# Antibody Fv design against ribosomal silencing factor RsfS

Target, RsfS from Chloroflexota: MQKTDIPNTVKEAQTGRSLQTLSQTPSRTLTLARLAVDAAADKKAENILLLDLHDLSMVADYFVICSGSNDRQLRAIADGIDDSLRKEHKARPHHIEGSDVGGWVLMDYGDLIIHIFAPSHRAHYNLEALWAKAPVLLRMQ

Starting Fv, with heavy (HC) and light (LC) chains each numbered sequentially: VH: QVQLVQSGAEVKKPGASVKVSCKASGYTFSFPGIHWVRQAPGQGLEWMGYIKLSNGKSKYNEKFRGKATMTSDTSASTAYMELSSLRSDDTAVYYCARLGHFQNLLAYWGQGTTVTVSS VL: DIVMTQSPSTLSASVGDRVTITCKASQDIYSFLAWYQQKPGKAPKLLISDASNLQSGVPSRFSGSGSGTEFTLTISSLQPDDFATYFCQQTNRKPPTFGQGTKLEIK

A model of the two together, with the target as the first chain:
């Protein structure tokens, strides 16, 4: 059973849209997001969330949010994601931020933003509450 | 501090085009896009769309699709908005603005560029 | 698009008065509402986020309240510097639409 077995389709019946079948091929951005989740898990990131923000956020279509225990692990998670997305899909981040802040690394893949936090910083910024209405496509412990 | 500095006022004839610039500077996170908001004389604010400086991706309010073209020069940290086939009702102040890091809030605004279209 | 309707369109008040400006959303926007102040010839300035969160550097006489579809901006003791037009903006869904504005005139 794959860790990322969340359906590619949005829950269209809940929005009052036609019940016709949505695209059965995930978008490139969603494919990258699911791969990023797997790469983060391989680096022992904790509390991994994949949020669907399309139609909600002016920032991105997807957030991946996860935790690492210290700055070294945050970097290791970021490097693992970078390596995996580059290797599997030739995708490079447009920008990586957070080295100057400590406790937070942000990887900008355009419509996908990856947030890697120390637990205290994650609680402080609380992006989950900010985007509480967004569908959670995936949650890992 | 995030700062947005826009190009100066423009006076144009109907049918011409105009290109407004917005130079972003300051520190913190660069991934939030540059948004464009228009304010016609005596009117409220209208969101026109945005462009991300990091990758040049743009999204438009459908009302302005075909009228406005948003571009960027990432190396210069500058966003541009071009208005084509100008009409007198395109007369407005055009603002660039940027989100705060974590919100759908236009926290940082340029000083505005007045575009006047008159015959 | 979510329509934001402000009232009144124009409000006249004296220095020291308590004033209230109302903003109504065409559908539930929870608490995702911002208030902006705009003085003539200037860009809008963000005053309040998330219906009630006062921005840094904004005087404490400004406050916001409300949720769902009705929201208010209150200035508890009006000062001469508060002469401006005030806009609400919903931040719940794209596109982030604005109210039509309320011009506050000081008698």
């Amino acid at each position: 059973m794959q860790k990322t077995d969340i359906p590619n389709t949005v829950k269209e019946a809940q929005t009052g849209r036609s019940l016709q079948t949505l695209s059965q091929t995930p978008s490139r951005t969603l494919t990258l997001a699911r791969l990023a989740v797997d790469a983060a898990a391989d680096k022992k990131a904790e509390n991994i969330l994949l949020l669907d923000l399309h139609d909600l956020s002016m920032v991105a279509d997807y957030f991946v949010i996860c935790s690492g225990s210290n700055d070294r692990q945050l970097r290791a998670i970021a490097d693992g994601i970078d390596d995996s997305l580059r290797k599997e899909h030739k995708a490079r981040p447009h920008h990586i931020e957070g080295s100057d802040v400590g406790g937070w690394v942000l990887m900008d893949y355009g419509d996908l933003i990856i947030h890697i936090f120390a637990p205290s910083h994650r609680a402080h910024y609380n992006l989950e509450a900010l985007w509480a209405k967004a569908p959670v496509l995936l949650r890992m412990q | 501090q995030v700062q947005l500095v826009q190009s100066g006022a423009e006076v144009k004839k109907p049918g011409a085009s105009v290109k407004v610039s917005c130079k972003a500077s300051g520190y913190t996170f660069s991934f939030p896009g540059i948004h464009w908001v228009r304010q016609a004389p005596g009117q409220g604010l209208e969101w026109m769309g945005y462009i991300k400086l990091s990758n040049g991706k743009s999204k438009y309010n459908e009302k302005f699709r075909g009228k406005a073209t948003m571009t960027s020069d990432t190396s210069a940290s500058t966003a541009y908005m071009e208005l084509s086939s100008l009409r007198s009702d395109d007369t407005a102040v055009y603002y660039c603005a940027r989100l705060g890091h974590f919100q759908n809030l236009l926290a940082y605004w340029g000083q505005g560029t007045t575009v006047t279209v008159s015959s | 698009d979510i329509v934001m309707t402000q009232s009144p369109s124009t409000l006249s008040a004296s220095v020291g008065d308590r004033v209230t400006i109302t903003c109504k959303a065409s559908q539930d926007i929870y608490s995702f509402l911002a208030w902006y102040q705009q003085k003539p010839g200037k860009a809008p300035k963000l005053l309040i986020s998330d219906a009630s969160n006062l921005q840094s550097g904004v005087p404490s006489r400004f406050s916001g309240s409300g949720s769902g579809t009705e929201f208010t901006l209150t200035i508890s003791s009006l000062q001469p510097d508060d002469f401006a037009t005030y806009f609400c903006q919903q931040t719940n869904r794209k596109p982030p639409t604005f109210g039509q504005g309320t011009k506050l005139e000081i008698k």

All structures here are computed, and every binding effect is a prediction rather than a measurement.

## Tyrosine in place of HC Phe102

For binding to the target, tyrosine in place of HC Phe102 is predicted to be detrimental. The original CDR-H3 ring rests against target Trp104 and Tyr125. An added hydroxyl may be costly to bury there, but the variant cannot be placed reliably, so no contacts confirm this. The starting Fv remains the working design.

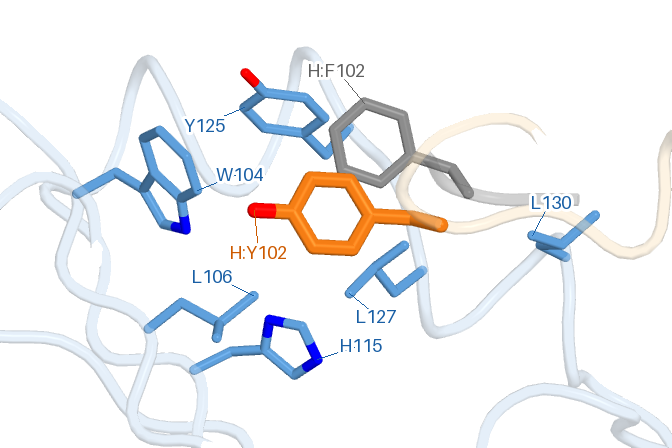
Tyrosine (orange) in place of HC Phe102 (gray), with target Trp104, Tyr125 and their neighbors in blue. Only one of the repeated predictions is pictured each time, with dashes for its possible hydrogen bonds; the text follows the consensus of the predictions, so the two can differ.

## Tyrosine in place of HC Ser54

Tyrosine in place of HC Ser54 has a favorable predicted effect on binding. This CDR-H2 serine touches target His94 and hydrogen-bonds to target Asp108. Tyrosine keeps the bond and lies against target His95 and Asp108. The broader contact apparently outweighs the loss of hydrogen bonds from HC Lys52 and LC Lys94 to the target backbone. The change is kept.

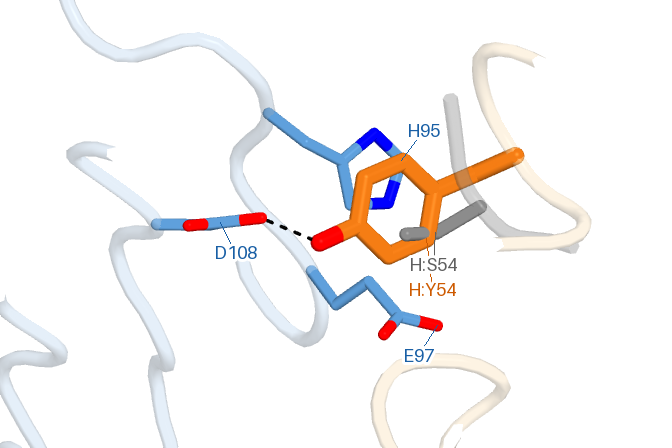
Tyrosine in place of HC Ser54 near target His95, Glu97 and Asp108, with the old binder overlaid on the new pose.

## Leucines in place of LC Phe32 and Thr91

With leucines in place of LC Phe32 and Thr91, the binder is expected to gain affinity over the working design. In CDR-L1, Leu32 settles against target Lys133, which phenylalanine only grazes. In CDR-L3, Thr91 brushes target Leu56, while its replacement makes no lasting contact. HC Phe102 also reaches target Phe63. Both changes carry forward, though their contributions cannot be separated.

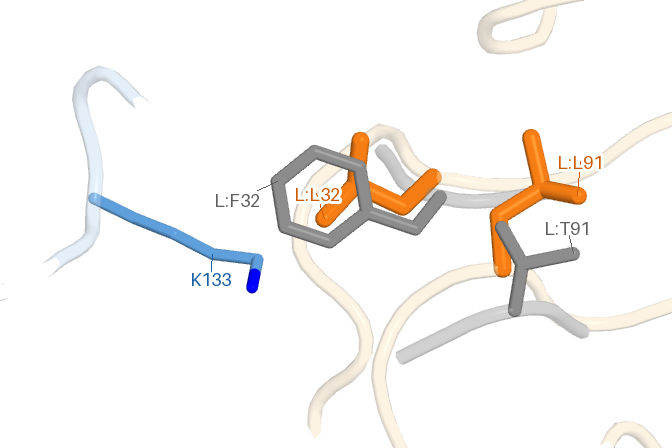
Leucines in place of LC Phe32 and Thr91, with target Lys133 and the old binder overlaid on the new pose.

## Threonine in place of HC Tyr54

For binding, threonine in place of HC Tyr54 is predicted to be strongly detrimental. Threonine still hydrogen-bonds to target Asp108, but leans on target His94, as serine does. HC Phe29 also loses target Trp104 and Leu106. Since all three side chains can make the bond, tyrosine's advantage probably comes from its ring. Tyrosine stays.

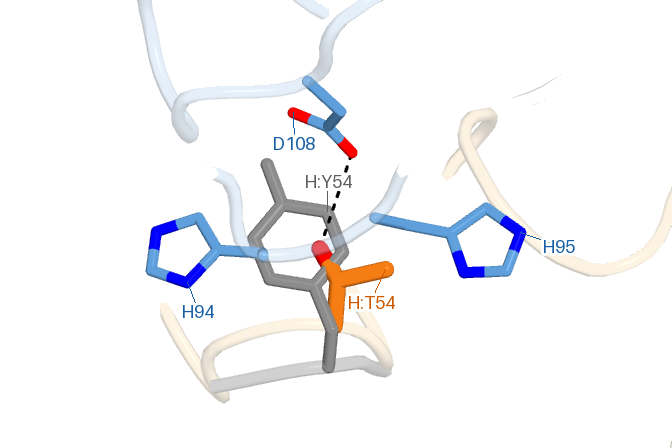
Threonine in place of HC Tyr54 near target His94, His95 and Asp108, with the old binder overlaid on the new pose.

## Glutamate in place of HC Lys59, tyrosine in place of HC Phe102

The computed effect of glutamate in place of HC Lys59 and tyrosine in place of HC Phe102 is unfavorable for binding. Glutamate removes a CDR-H2 salt bridge to target Asp111 and brings negative charge toward an acidic patch. Tyrosine keeps target Trp104 and Leu127 and adds Leu130, but gives up Phe63, Leu106 and His115. Either change could be responsible, and neither is kept.

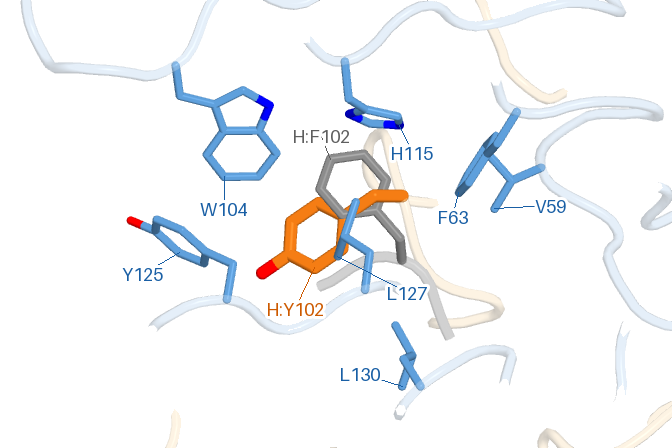
Tyrosine in place of HC Phe102, with target Phe63, Trp104, His115, Leu127 and Leu130.

## Tyrosines in place of HC Phe29 and LC Lys94, isoleucine in place of HC Phe102

With tyrosines in place of HC Phe29 and LC Lys94 and isoleucine in place of HC Phe102, a large loss of affinity is expected. In the working design, both phenylalanines cover target Trp104 and Leu106, and the lysine lies along target Asp55 and Met58. The variant has no dependable binding orientation, so contacts cannot assign the cause. All three changes are dropped.

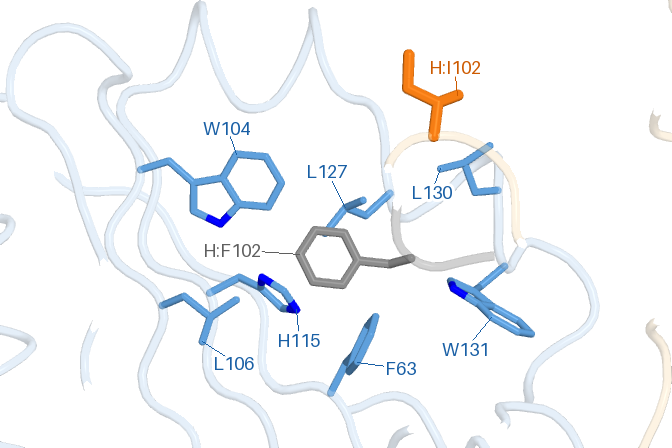
Isoleucine in place of HC Phe102, overlaid on the earlier pose beside target Phe63, Trp104 and Leu106.

## Arginine in place of HC Lys52, phenylalanine in place of LC Asn92

For binding, arginine in place of HC Lys52 with phenylalanine in place of LC Asn92 is predicted to be beneficial. Arginine keeps the salt bridge to target Asp108 and adds hydrogen bonds to the backbone of target Val59 and Gly110, as suits its broad, donor-rich guanidinium group. In CDR-L3, phenylalanine covers target Leu56 and Lys133, which asparagine hardly reaches. Both may help, and both join the working design.

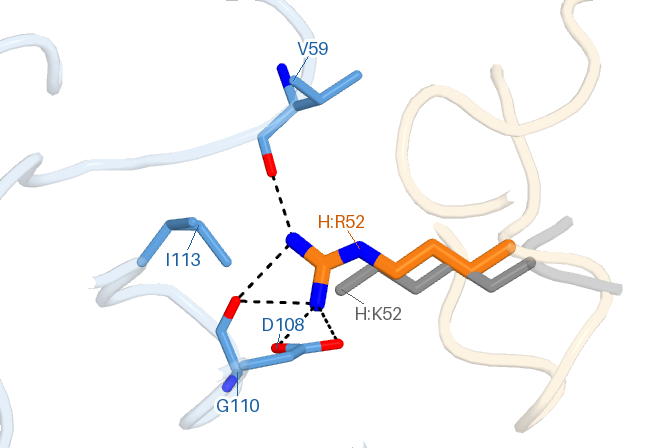
Arginine in place of HC Lys52, with target Val59, Asp108, Gly110 and Ile113.

## Lysine in place of HC Arg52, serine in place of HC Tyr54

Lysine in place of HC Arg52 and serine in place of HC Tyr54 have a strongly unfavorable predicted effect. Lysine retains its links to target Asp108 and Gly110 but loses Val59. Serine touches target His95 but no longer engages Asp108. This double reversion supports the value of the larger CDR-H2 side chains, which stay.

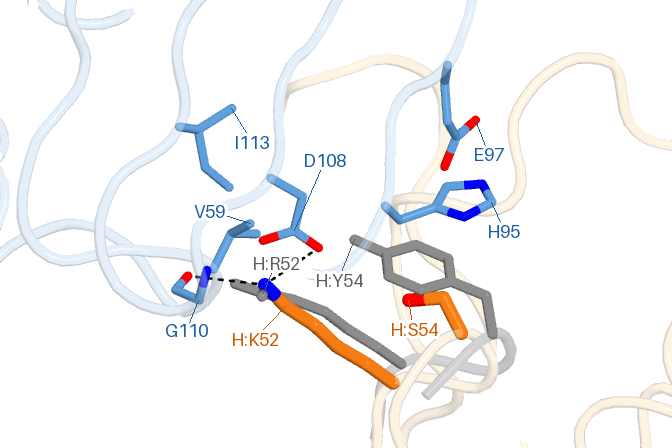
Lysine and serine in place of HC Arg52 and Tyr54, with target Val59, His95, Asp108 and Gly110.

## Lysine in place of HC Asn55, tryptophan in place of HC Gln103, leucine in place of LC Phe92

With lysine in place of HC Asn55, tryptophan in place of HC Gln103 and leucine in place of LC Phe92, affinity is expected to fall. The first two replace marginal contacts: lysine meets target His94, and tryptophan meets target Trp104 and Leu130. However, leucine loses target Lys133, and HC Phe102 loses target Leu127 and its backbone hydrogen bond to target Trp131. The bulky tryptophan may disturb its neighbor, though it is not tested alone. The variant is set aside.

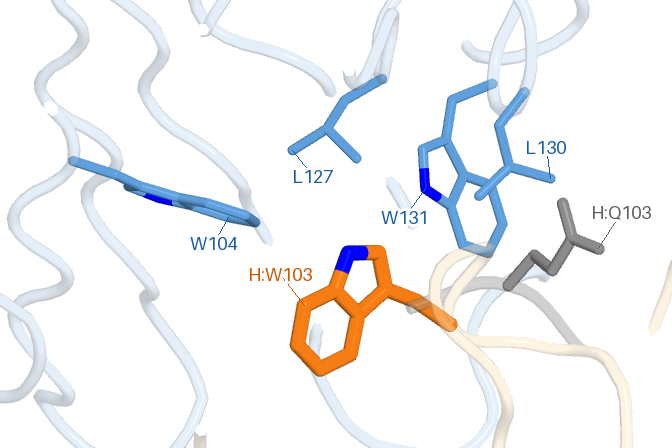
Tryptophan in place of HC Gln103, with target Trp104, Leu127, Leu130 and Trp131.

## Threonine in place of HC Ser30, lysine in place of LC Arg93

For binding, threonine in place of HC Ser30 with lysine in place of LC Arg93 is modeled as detrimental. Threonine preserves the CDR-H1 hydrogen bonds to target Glu97, and lysine still rests on target Leu56. Apart from a lost backbone bond between LC Lys94 and target Leu56, the contacts offer little explanation. Neither change is kept.

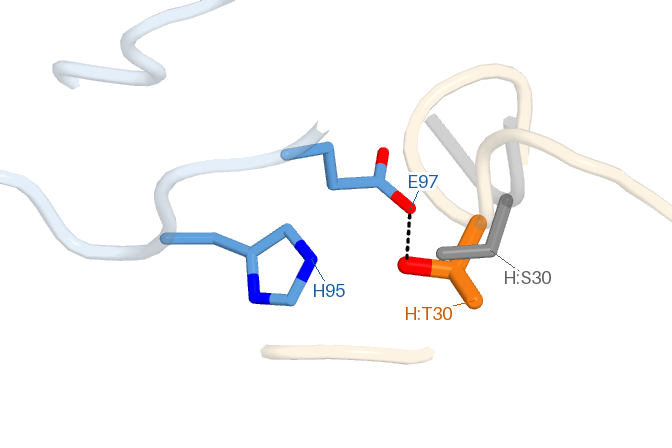
Threonine in place of HC Ser30, with target His95 and Glu97.

## Tyrosine in place of HC Phe31, methionine in place of HC Gln103

The predicted effect of tyrosine in place of HC Phe31 and methionine in place of HC Gln103 is strongly unfavorable. Like phenylalanine, tyrosine sits against target Val59, Leu106 and Ile113, but its backbone bond to target Glu97 is gone. Methionine remains peripheral, while the adjacent HC Phe102 and Asn104 lose hydrogen bonds. A hydroxyl in a nonpolar site is one plausible cause. Both changes are dropped.

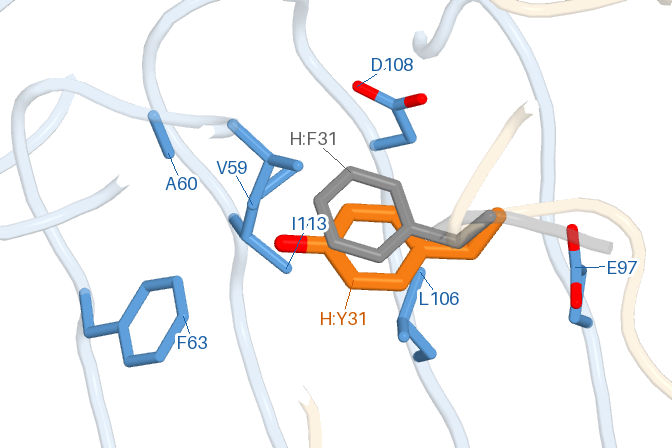
Tyrosine in place of HC Phe31, with target Val59, Glu97, Leu106 and Ile113.

## Valine in place of HC Tyr50, tyrosine in place of HC Gln103

With valine in place of HC Tyr50 and tyrosine in place of HC Gln103, affinity is expected to drop sharply. The short valine forfeits CDR-H2 packing and a hydrogen bond at target Val59. The new tyrosine reaches target Leu106, Asp108 and Ile113, but the binder shifts and HC Phe29 leaves target Gly98, Trp104 and Leu106. The new contacts seem to displace better ones. The working design stands.

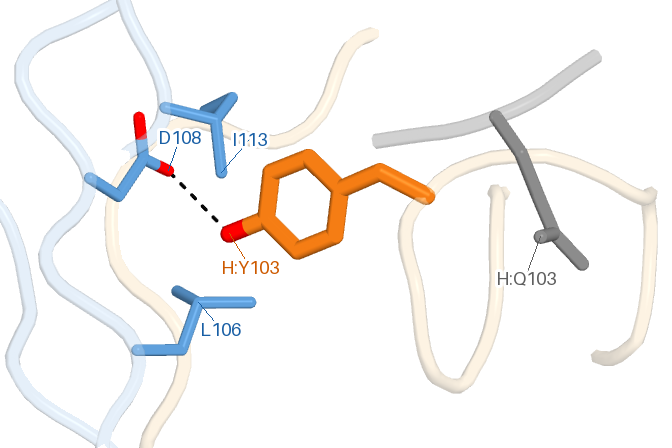
Tyrosine in place of HC Gln103 near target Leu106, Asp108 and Ile113, with the old binder overlaid on the new pose.

## Glutamine in place of HC Tyr54, isoleucine in place of HC Leu106

For binding, glutamine in place of HC Tyr54 with isoleucine in place of HC Leu106 is predicted to be strongly detrimental. No trustworthy complex emerges. HC Leu106, in CDR-H3, has no stable target contact, so removing the ring from target His95 and Asp108 is the likelier cause, although loop shape could also matter. Neither change carries forward.

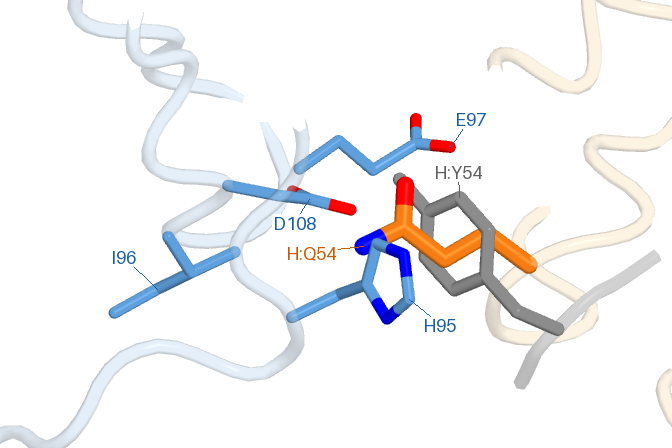
Glutamine in place of HC Tyr54, overlaid on the earlier pose beside target His95, Glu97 and Asp108.

## Isoleucine in place of HC Phe31, glutamine in place of HC Lys57, lysine in place of LC Leu32

Isoleucine in place of HC Phe31, glutamine in place of HC Lys57 and lysine in place of LC Leu32 together have a favorable predicted effect. Isoleucine keeps target Leu106, Ile113 and the backbone bond to Glu97, trading Val59 for packing against His95, Glu97 and Asp108. Glutamine exchanges a salt bridge with target Asp111 for a hydrogen bond to the backbone of target Gly110. LC Lys32 bonds to the backbone of target Leu130, whereas leucine by now only skims target Lys133. The credit cannot be divided, and all three are kept.

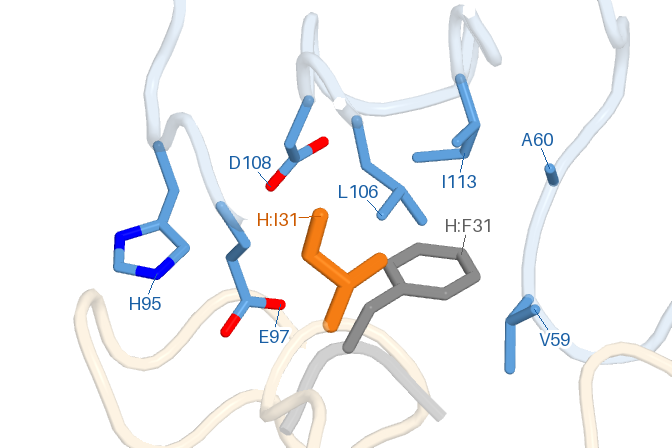
Isoleucine in place of HC Phe31, with target His95, Glu97, Leu106, Asp108 and Ile113.

## The resulting design and what RsfS favors

The best design, predicted to bind far better than the starting Fv, is: VH: QVQLVQSGAEVKKPGASVKVSCKASGYTFSIPGIHWVRQAPGQGLEWMGYIRLYNGQSKYNEKFRGKATMTSDTSASTAYMELSSLRSDDTAVYYCARLGHFQNLLAYWGQGTTVTVSS VL: DIVMTQSPSTLSASVGDRVTITCKASQDIYSKLAWYQQKPGKAPKLLISDASNLQSGVPSRFSGSGSGTEFTLTISSLQPDDFATYFCQQLFRKPPTFGQGTKLEIK

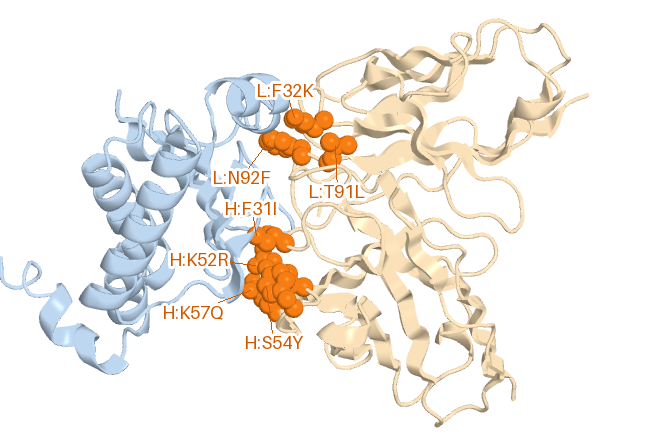
The final complex, with the target pale blue, the binder pale orange and the changed side chains as orange spheres.

The predictions favor nonpolar side chains over the target's strand surface around Trp104, Leu106 and Ile113, supplied by HC Phe29, Ile31 and Phe102. Around target Asp108, they favor hydrogen-bond donors with bulk and reach: HC Arg52 and especially HC Tyr54, the only gain isolated by a single change. Target Met58 remains enclosed by HC His35, Trp47, Tyr50, Leu99 and Asn104 with LC Pro96, though most of these are untested.

At the edges, the favored design keeps HC Lys59 against target Asp61 and Asp111, places LC Phe92 over target Leu56 and Lys133, and reaches the target backbone with HC Gln57 and LC Lys32.

The predictions disfavor tyrosine at HC 102 and small or flexible polar residues at HC 54. With less certainty, because the changes come in combination, they also argue against tyrosine at HC 31, a short side chain at HC 50, an acid at HC 59 and large hydrophobic residues at HC 103.